User: The target is the molybdopterin synthase sulfur carrier subunit from Candidatus Lokiarchaeota.

Target sequence: MLKDFNVINIKTSFLSLLADIVGKEEISLSFDSPLTIREILVLLSSMIGRNFEENIFSSMGTLNKYIILGINGKDIRRFDGLDSIIKDGDEISFLPAIAGG

Starting binder: SRSEEKKEKIKELFKKIVKEAEKAPSPKMKELVKDGEKLIASIDGLDLDVAILKVAMHIFKVKKYLRKNPQYNTPELKKLFKEFDILILQ

In silico complex, binder last:
């Protein structure tokens, strides 16, 4: 029996009201290579469908400005945004919130 | 500023949540309360977006525990959780 090499395991969490909207509080994902947040959003869209897409993305296909997307408790804007690379053990979180004045 | 005012409201609401959760006679809840108190102590030094996210993630952990231990999920906690959900969208 062979173990998967370079397997990356992450957890995605839907915080606050978003858990009810999406219908899940948490999803675990596994991949064989590093992915960007953008690529993970595509995967989640495929897995969850319209409930995720309609709440996470704006009509222009960008991240809805009422969604804070975090990596290990830090907003992705503190990294490379949607191009941020995800590592093994990372926790990604989605939160409907308004953080600016 | 409006951002600092909102951060203060979030801190005060989170204090109420941690205080109510402290009533649960559970080692796991005591651990969550202790971690919550450490977070409260750090909030003033965080930007609003970081504070909101960290507090929301902590509340998520508390809610997961309460889902498996509903005897500790008091009506006051449920009310405070809803107040938090509303506050962060304002």
């Amino acid at each position: 029996m062979l173990k998967d090499f370079n397997v990356i395991n992450i957890k995605t969490s839907f915080l606050s009201l978003l858990a009810d909207i999406v219908g899940k509080e948490e999803i675990s994902l596994s991949f064989d290579s590093p992915l960007t947040i953008r690529e993970i959003l595509v995967l989640l869209s495929s897995m969850i469908g319209r409930n995720f897409e309609e709440n996470i993305f704006s009509s222009m296909g960008t991240l809805n400005k009422y969604i804070i997307l975090g990596i290990n408790g830090k907003d992705i804007r503190r990294f490379d945004g949607l191009d941020s690379i995800i590592k093994d053990g990372d926790e990604i979180s989605f939160l409907p919130a308004i953080a600016g004045g | 500023s409006r951002s600092e005012e909102k951060k203060e409201k979030i801190k005060e609401l989170f204090k109420k949540i941690v205080k109510e959760a402290e009533k649960a006679p559970s080692p796991k809840m005591k651990e969550l309360v202790k971690d919550g108190e450490k977070l409260i102590a750090s909030i003033d030094g965080l930007d609003l977006d970081v504070a909101i996210l960290k507090v929301a993630m902590h509340i998520f952990k508390v809610k997961k525990y309460l889902r498996k231990n509903p005897q500790y999920n008091t009506p006051e906690l449920k009310k405070l959780f809803k107040e938090f959900d509303i506050l962060i969208l304002q």

Expert: All structures and binding effects here are model predictions, and experiments might show something different.

User: What does L48H do to the binder?

Expert: Predicted binding is greatly reduced. L48, in helix 3, rests against target A99, and the histidine mutant cannot be placed reliably on the target. A polar ring probably suits that small nonpolar contact less well than leucine.

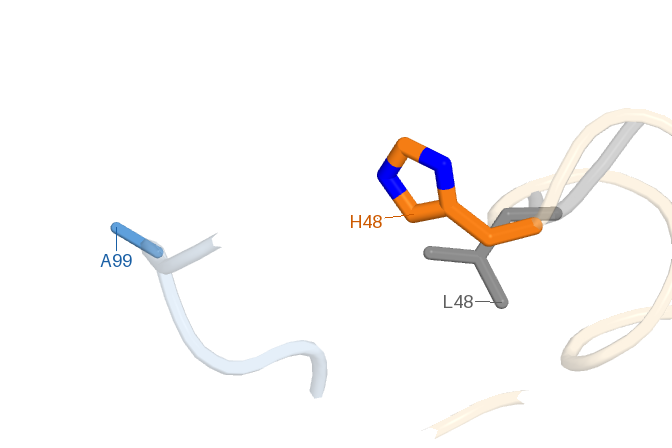
L48H beside target A99, with the old side chain gray, the new one orange and the target blue. Throughout, dashed lines are the polar contacts of just the one model drawn; the discussion ignores those that don't recur across predictions.

User: What about M57N?

Expert: It is a far poorer predicted binder. M57 lies against target G73, while asparagine yields no dependable complex. Covering a glycine may take a longer, greasier side chain.

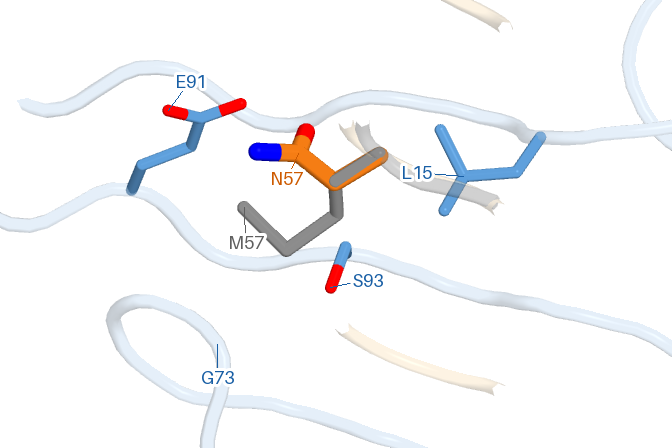
M57N laid onto the earlier pose, with target L15, G73, E91 and S93.

User: And D49T?

Expert: Predicted binding is greatly improved, and this mutant becomes the incumbent. D49 holds a negative charge near target D75, whereas T49 fits against target I68, D75 and A99. Relief of that repulsion likely lets the surfaces meet.

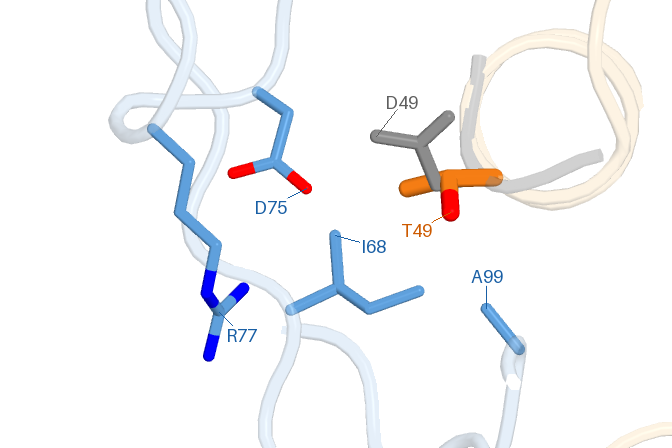
D49T with target I68, D75, R77 and A99.

User: With T49 in place, how does I52K/L53P fare?

Expert: The pair is predicted to be severely damaging. I52 meets target A99, and L53 meets target I68, G73 and K74, but the mutant has no credible binding mode. Lysine may bury a charge and proline may distort helix 3; their effects cannot be separated.

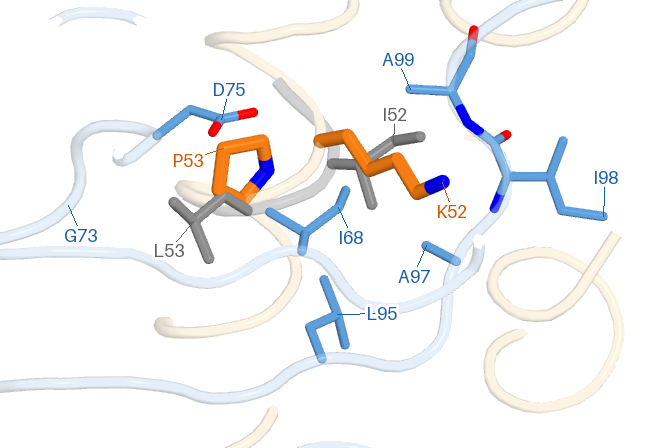
I52K/L53P laid onto the earlier pose, with target I68, G73, L95 and A99.

User: What happens with D85M in helix 4?

Expert: It is far inferior by the score. D85 hydrogen-bonds to target S16 and nestles against S16 and L17. With methionine the binder's placement is uncertain, plausibly because that polar anchor is gone.

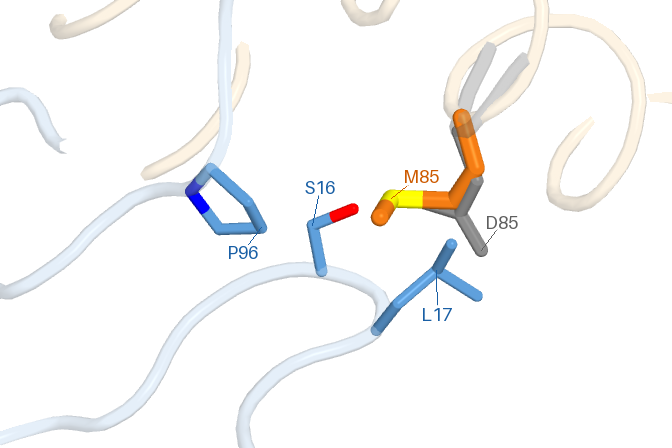
D85M laid onto the earlier pose, with target S16, L17 and P96.

User: How about L53Y/Q90G?

Expert: Predicted binding is reduced. Y53 keeps target G73 and hydrogen-bonds to target S93, but leaves I68 and K74. G90 loses a faint contact with target I98. Binder T49 also loses target D75, and binder M57 shifts from target G73 to L15. Tyrosine may unsettle the packing, though neither swap is tested alone.

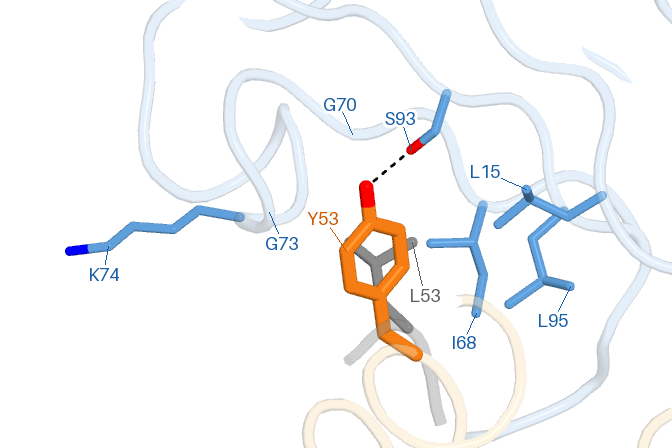
L53Y with target I68, G73, K74 and S93.

User: What does T49V do?

Expert: It gives a poorer predicted binder, so T49 stays. Valine still meets target I68 and D75 but loses A99. The two side chains have similar shapes, which suggests that threonine's hydroxyl is useful beside the charged target D75.

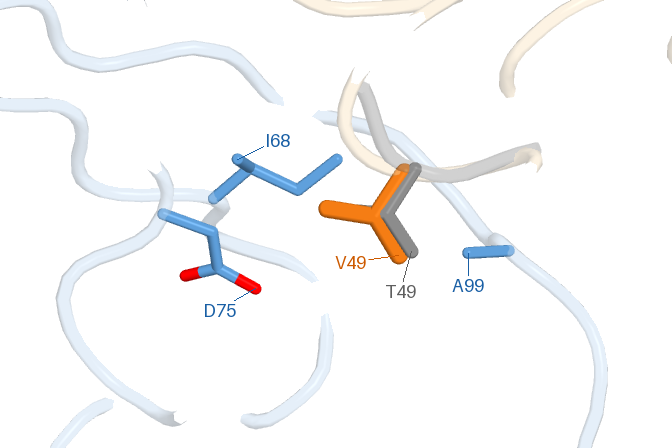
T49V with target I68, D75 and A99.

User: And V50D, next door?

Expert: This swap is predicted to be advantageous and joins T49 in the incumbent. V50 only grazes target R78. D50 lies against it, forms a salt bridge with it and hydrogen-bonds to the backbone of target D75. Aspartate seems to suit position 50, unlike 49, because here it reaches a positive partner.

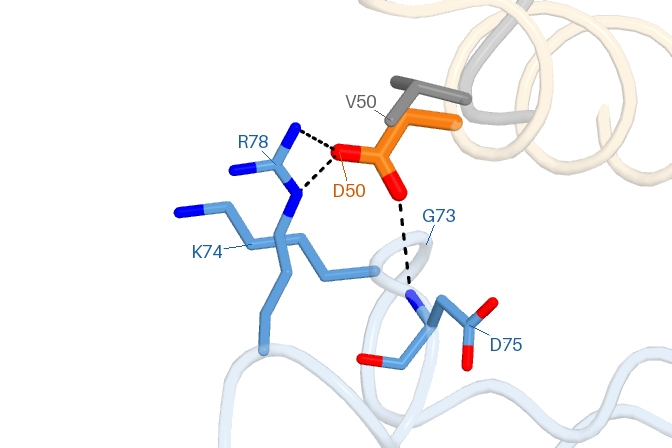
V50D with target G73, K74, D75 and R78.

User: What about D47E?

Expert: Predicted binding is essentially unchanged, and the incumbent stands. D47, in a binder loop, forms a salt bridge with target R78, which glutamate only brushes. That bridge may be dispensable with binder D50 available to pair with the same arginine.

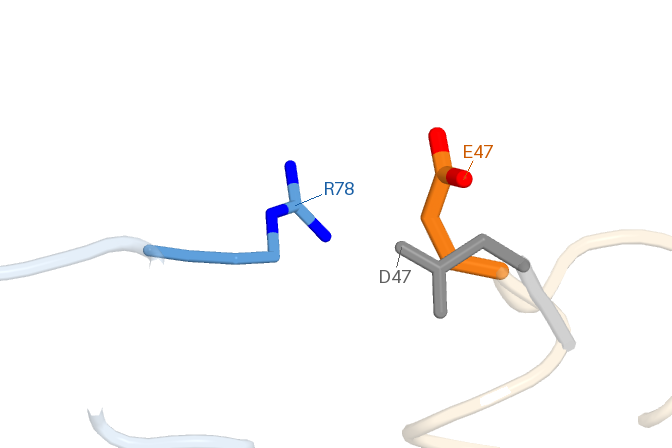
D47E with target R78.

User: How does L53R/A56F compare?

Expert: It is much inferior by the score. L53 sits among target I68, G73, K74 and L95, and A56 also touches L95. No reliable complex emerges for the mutant. A charge in a largely nonpolar patch, crowding by the ring, or both could be responsible.

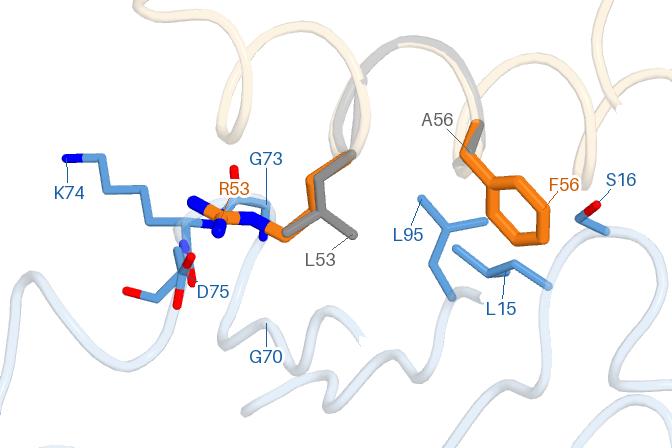
L53R/A56F laid onto the earlier pose, with target L15, G73, K74 and L95.

User: And A56W by itself?

Expert: Predicted binding is sharply reduced. Alanine fits against target L95, while tryptophan leaves the binding mode unresolved. Helix 3 probably passes too close to the target here to admit a large ring.

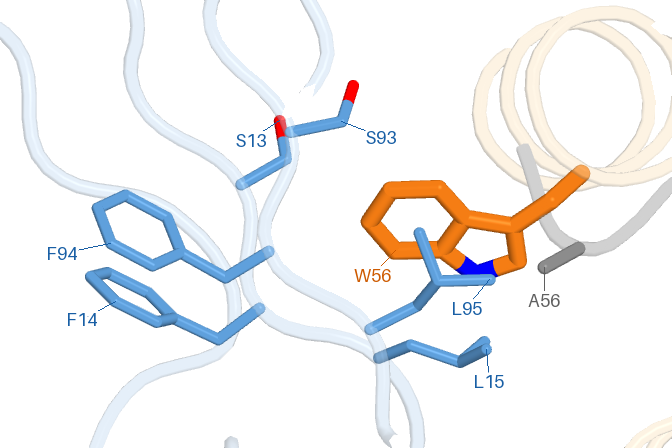
A56W with target S13, L15, S93 and L95.

User: What comes of D47L/L53F?

Expert: The mutant is a poorer predicted binder. L47 gives up the salt bridge to target R78. F53 loses target K74 but spreads onto L15, L69, G70 and D75. Meanwhile binder T49 loses target I68, and binder I88 loses target L95. The ring may gain contacts at the expense of other residues, but the blame cannot be assigned to either swap.

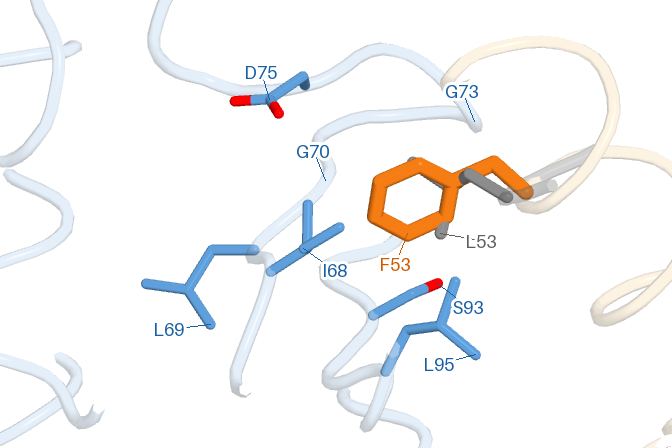
L53F with target I68, L69, G70, G73, D75 and L95.

User: What about K6W in helix 1?

Expert: It is predicted to be tolerated, with no clear gain, so K6 stays. Lysine hydrogen-bonds to the backbone of target I98, whereas tryptophan leans on target A99. Binder I88 gains a backbone hydrogen bond to that alanine, and binder L89 loses target A97. These changes appear to cancel.

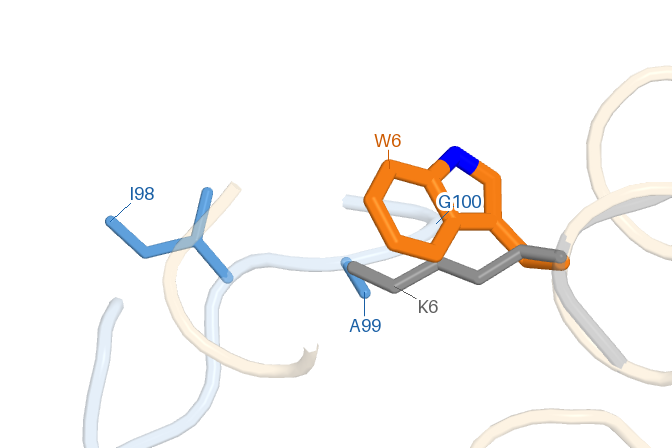
K6W with target I98, A99 and G100.

User: How does A56L fare?

Expert: The swap is predicted to be highly damaging. Where alanine tucks against target L95, leucine gives no trustworthy arrangement. Leucine is nonpolar too, so this result and A56W together point to a size limit.

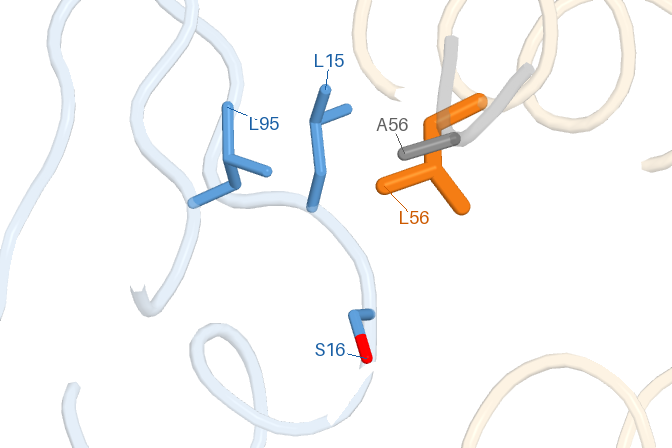
A56L with target L15, S16 and L95.

User: And F60W?

Expert: Predicted binding is about the same, and the swap is not kept. Like F60, tryptophan covers target S13, L15 and E25. It also reaches target E26 and hydrogen-bonds to the E25 backbone. The contacts do not explain why this brings no benefit.

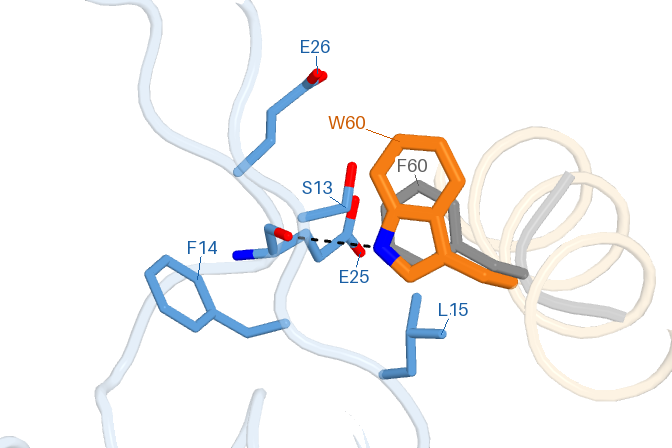
F60W with target S13, L15, E25 and E26.

User: What does I52L/F60M do?

Expert: It is superior by the score and becomes the incumbent. I52 only skims target I68, L95 and A97 through A99, whereas L52 settles onto A99. M60 keeps target S13 and L15 but releases E25. Binder L53 gains target G70 and D75, and binder A56 gains target L15. Helix 3 seems to sit more snugly, though neither swap can be credited alone.

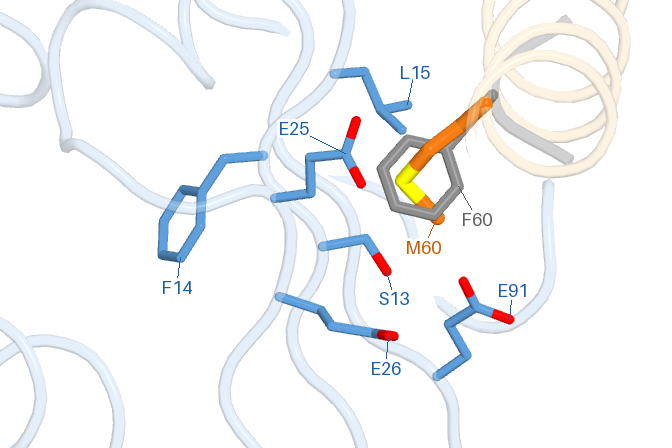
F60M with target S13, L15, E25 and E26.

User: How about R2P?

Expert: Predicted binding is effectively unchanged, so R2 remains. Arginine touches target G101, and proline makes no lasting contact. That interaction with the tip of the target's tail probably contributes little.

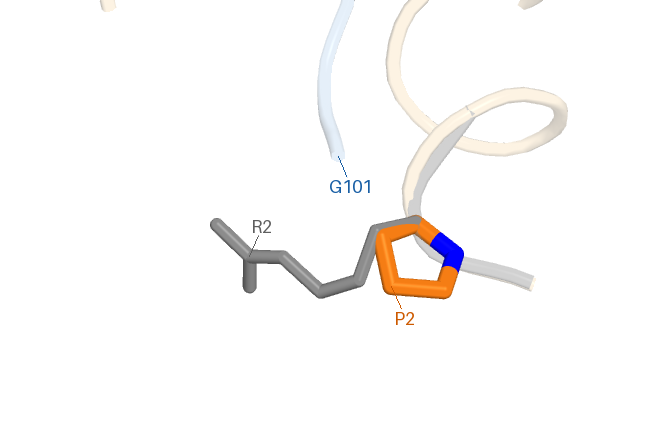
R2P with target G101.

User: And R67L?

Expert: Leucine is predicted to be tolerated, but it does not displace the incumbent. R67 forms a salt bridge with target E25, while L67 finds no stable partner, and binder L53 loses target D75. The bridge may be worth little because water competes for both charges.

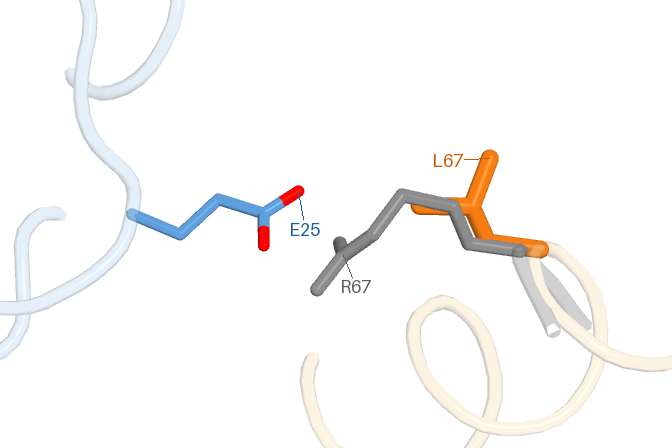
R67L with target E25.

User: Which design comes out best overall?

Expert: The incumbent carrying D49T/V50D/I52L/F60M, a far better predicted binder than the start, with a confidently modelled interface.

Its sequence is: SRSEEKKEKIKELFKKIVKEAEKAPSPKMKELVKDGEKLIASIDGLDLTDALLKVAMHIMKVKKYLRKNPQYNTPELKKLFKEFDILILQ

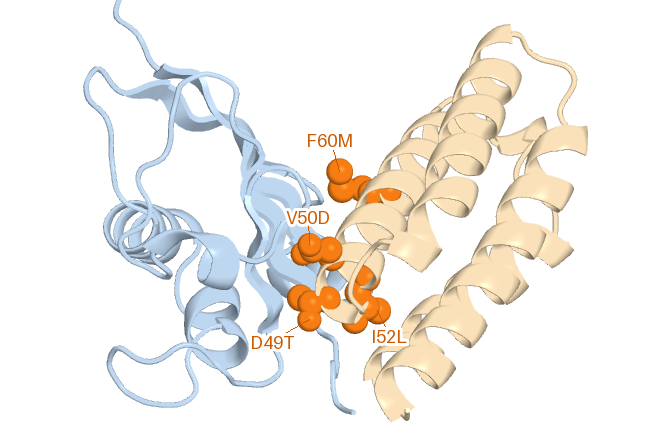
The whole final complex, with the target pale blue, the binder pale orange and the side chains changed by D49T/V50D/I52L/F60M as orange spheres.

User: What does this target want from a binder?

Expert: The predictions favor a close-fitting, mostly nonpolar face on helix 3. Binder L48 and L52 meet target A99, and binder L53 lies among target I68, G70, G73 through D75, and L95. A small residue at 56, here alanine, fits against target L15 and L95. Binder M57 reaches target L15, G73, E91 and S93, while M60, favored together with L52, covers target S13 and L15.

Around that face, they favor well-placed polar groups: neutral threonine at 49 beside target D75, aspartate at 50 for target R78, and aspartate at 85 for target S16. Binder I88 and L89 lie along target L95 through I98, although no swap tests them. Binder positions 2, 6, 47 and 67 each accept a substitution with little predicted effect.

The predictions argue against bulk at 56, a negative charge at 49, histidine at 48, asparagine at 57 and methionine at 85. Every mutant replacing L53 is also a poorer predicted binder. Each of those carries a second swap, but leucine remains the best-supported choice there.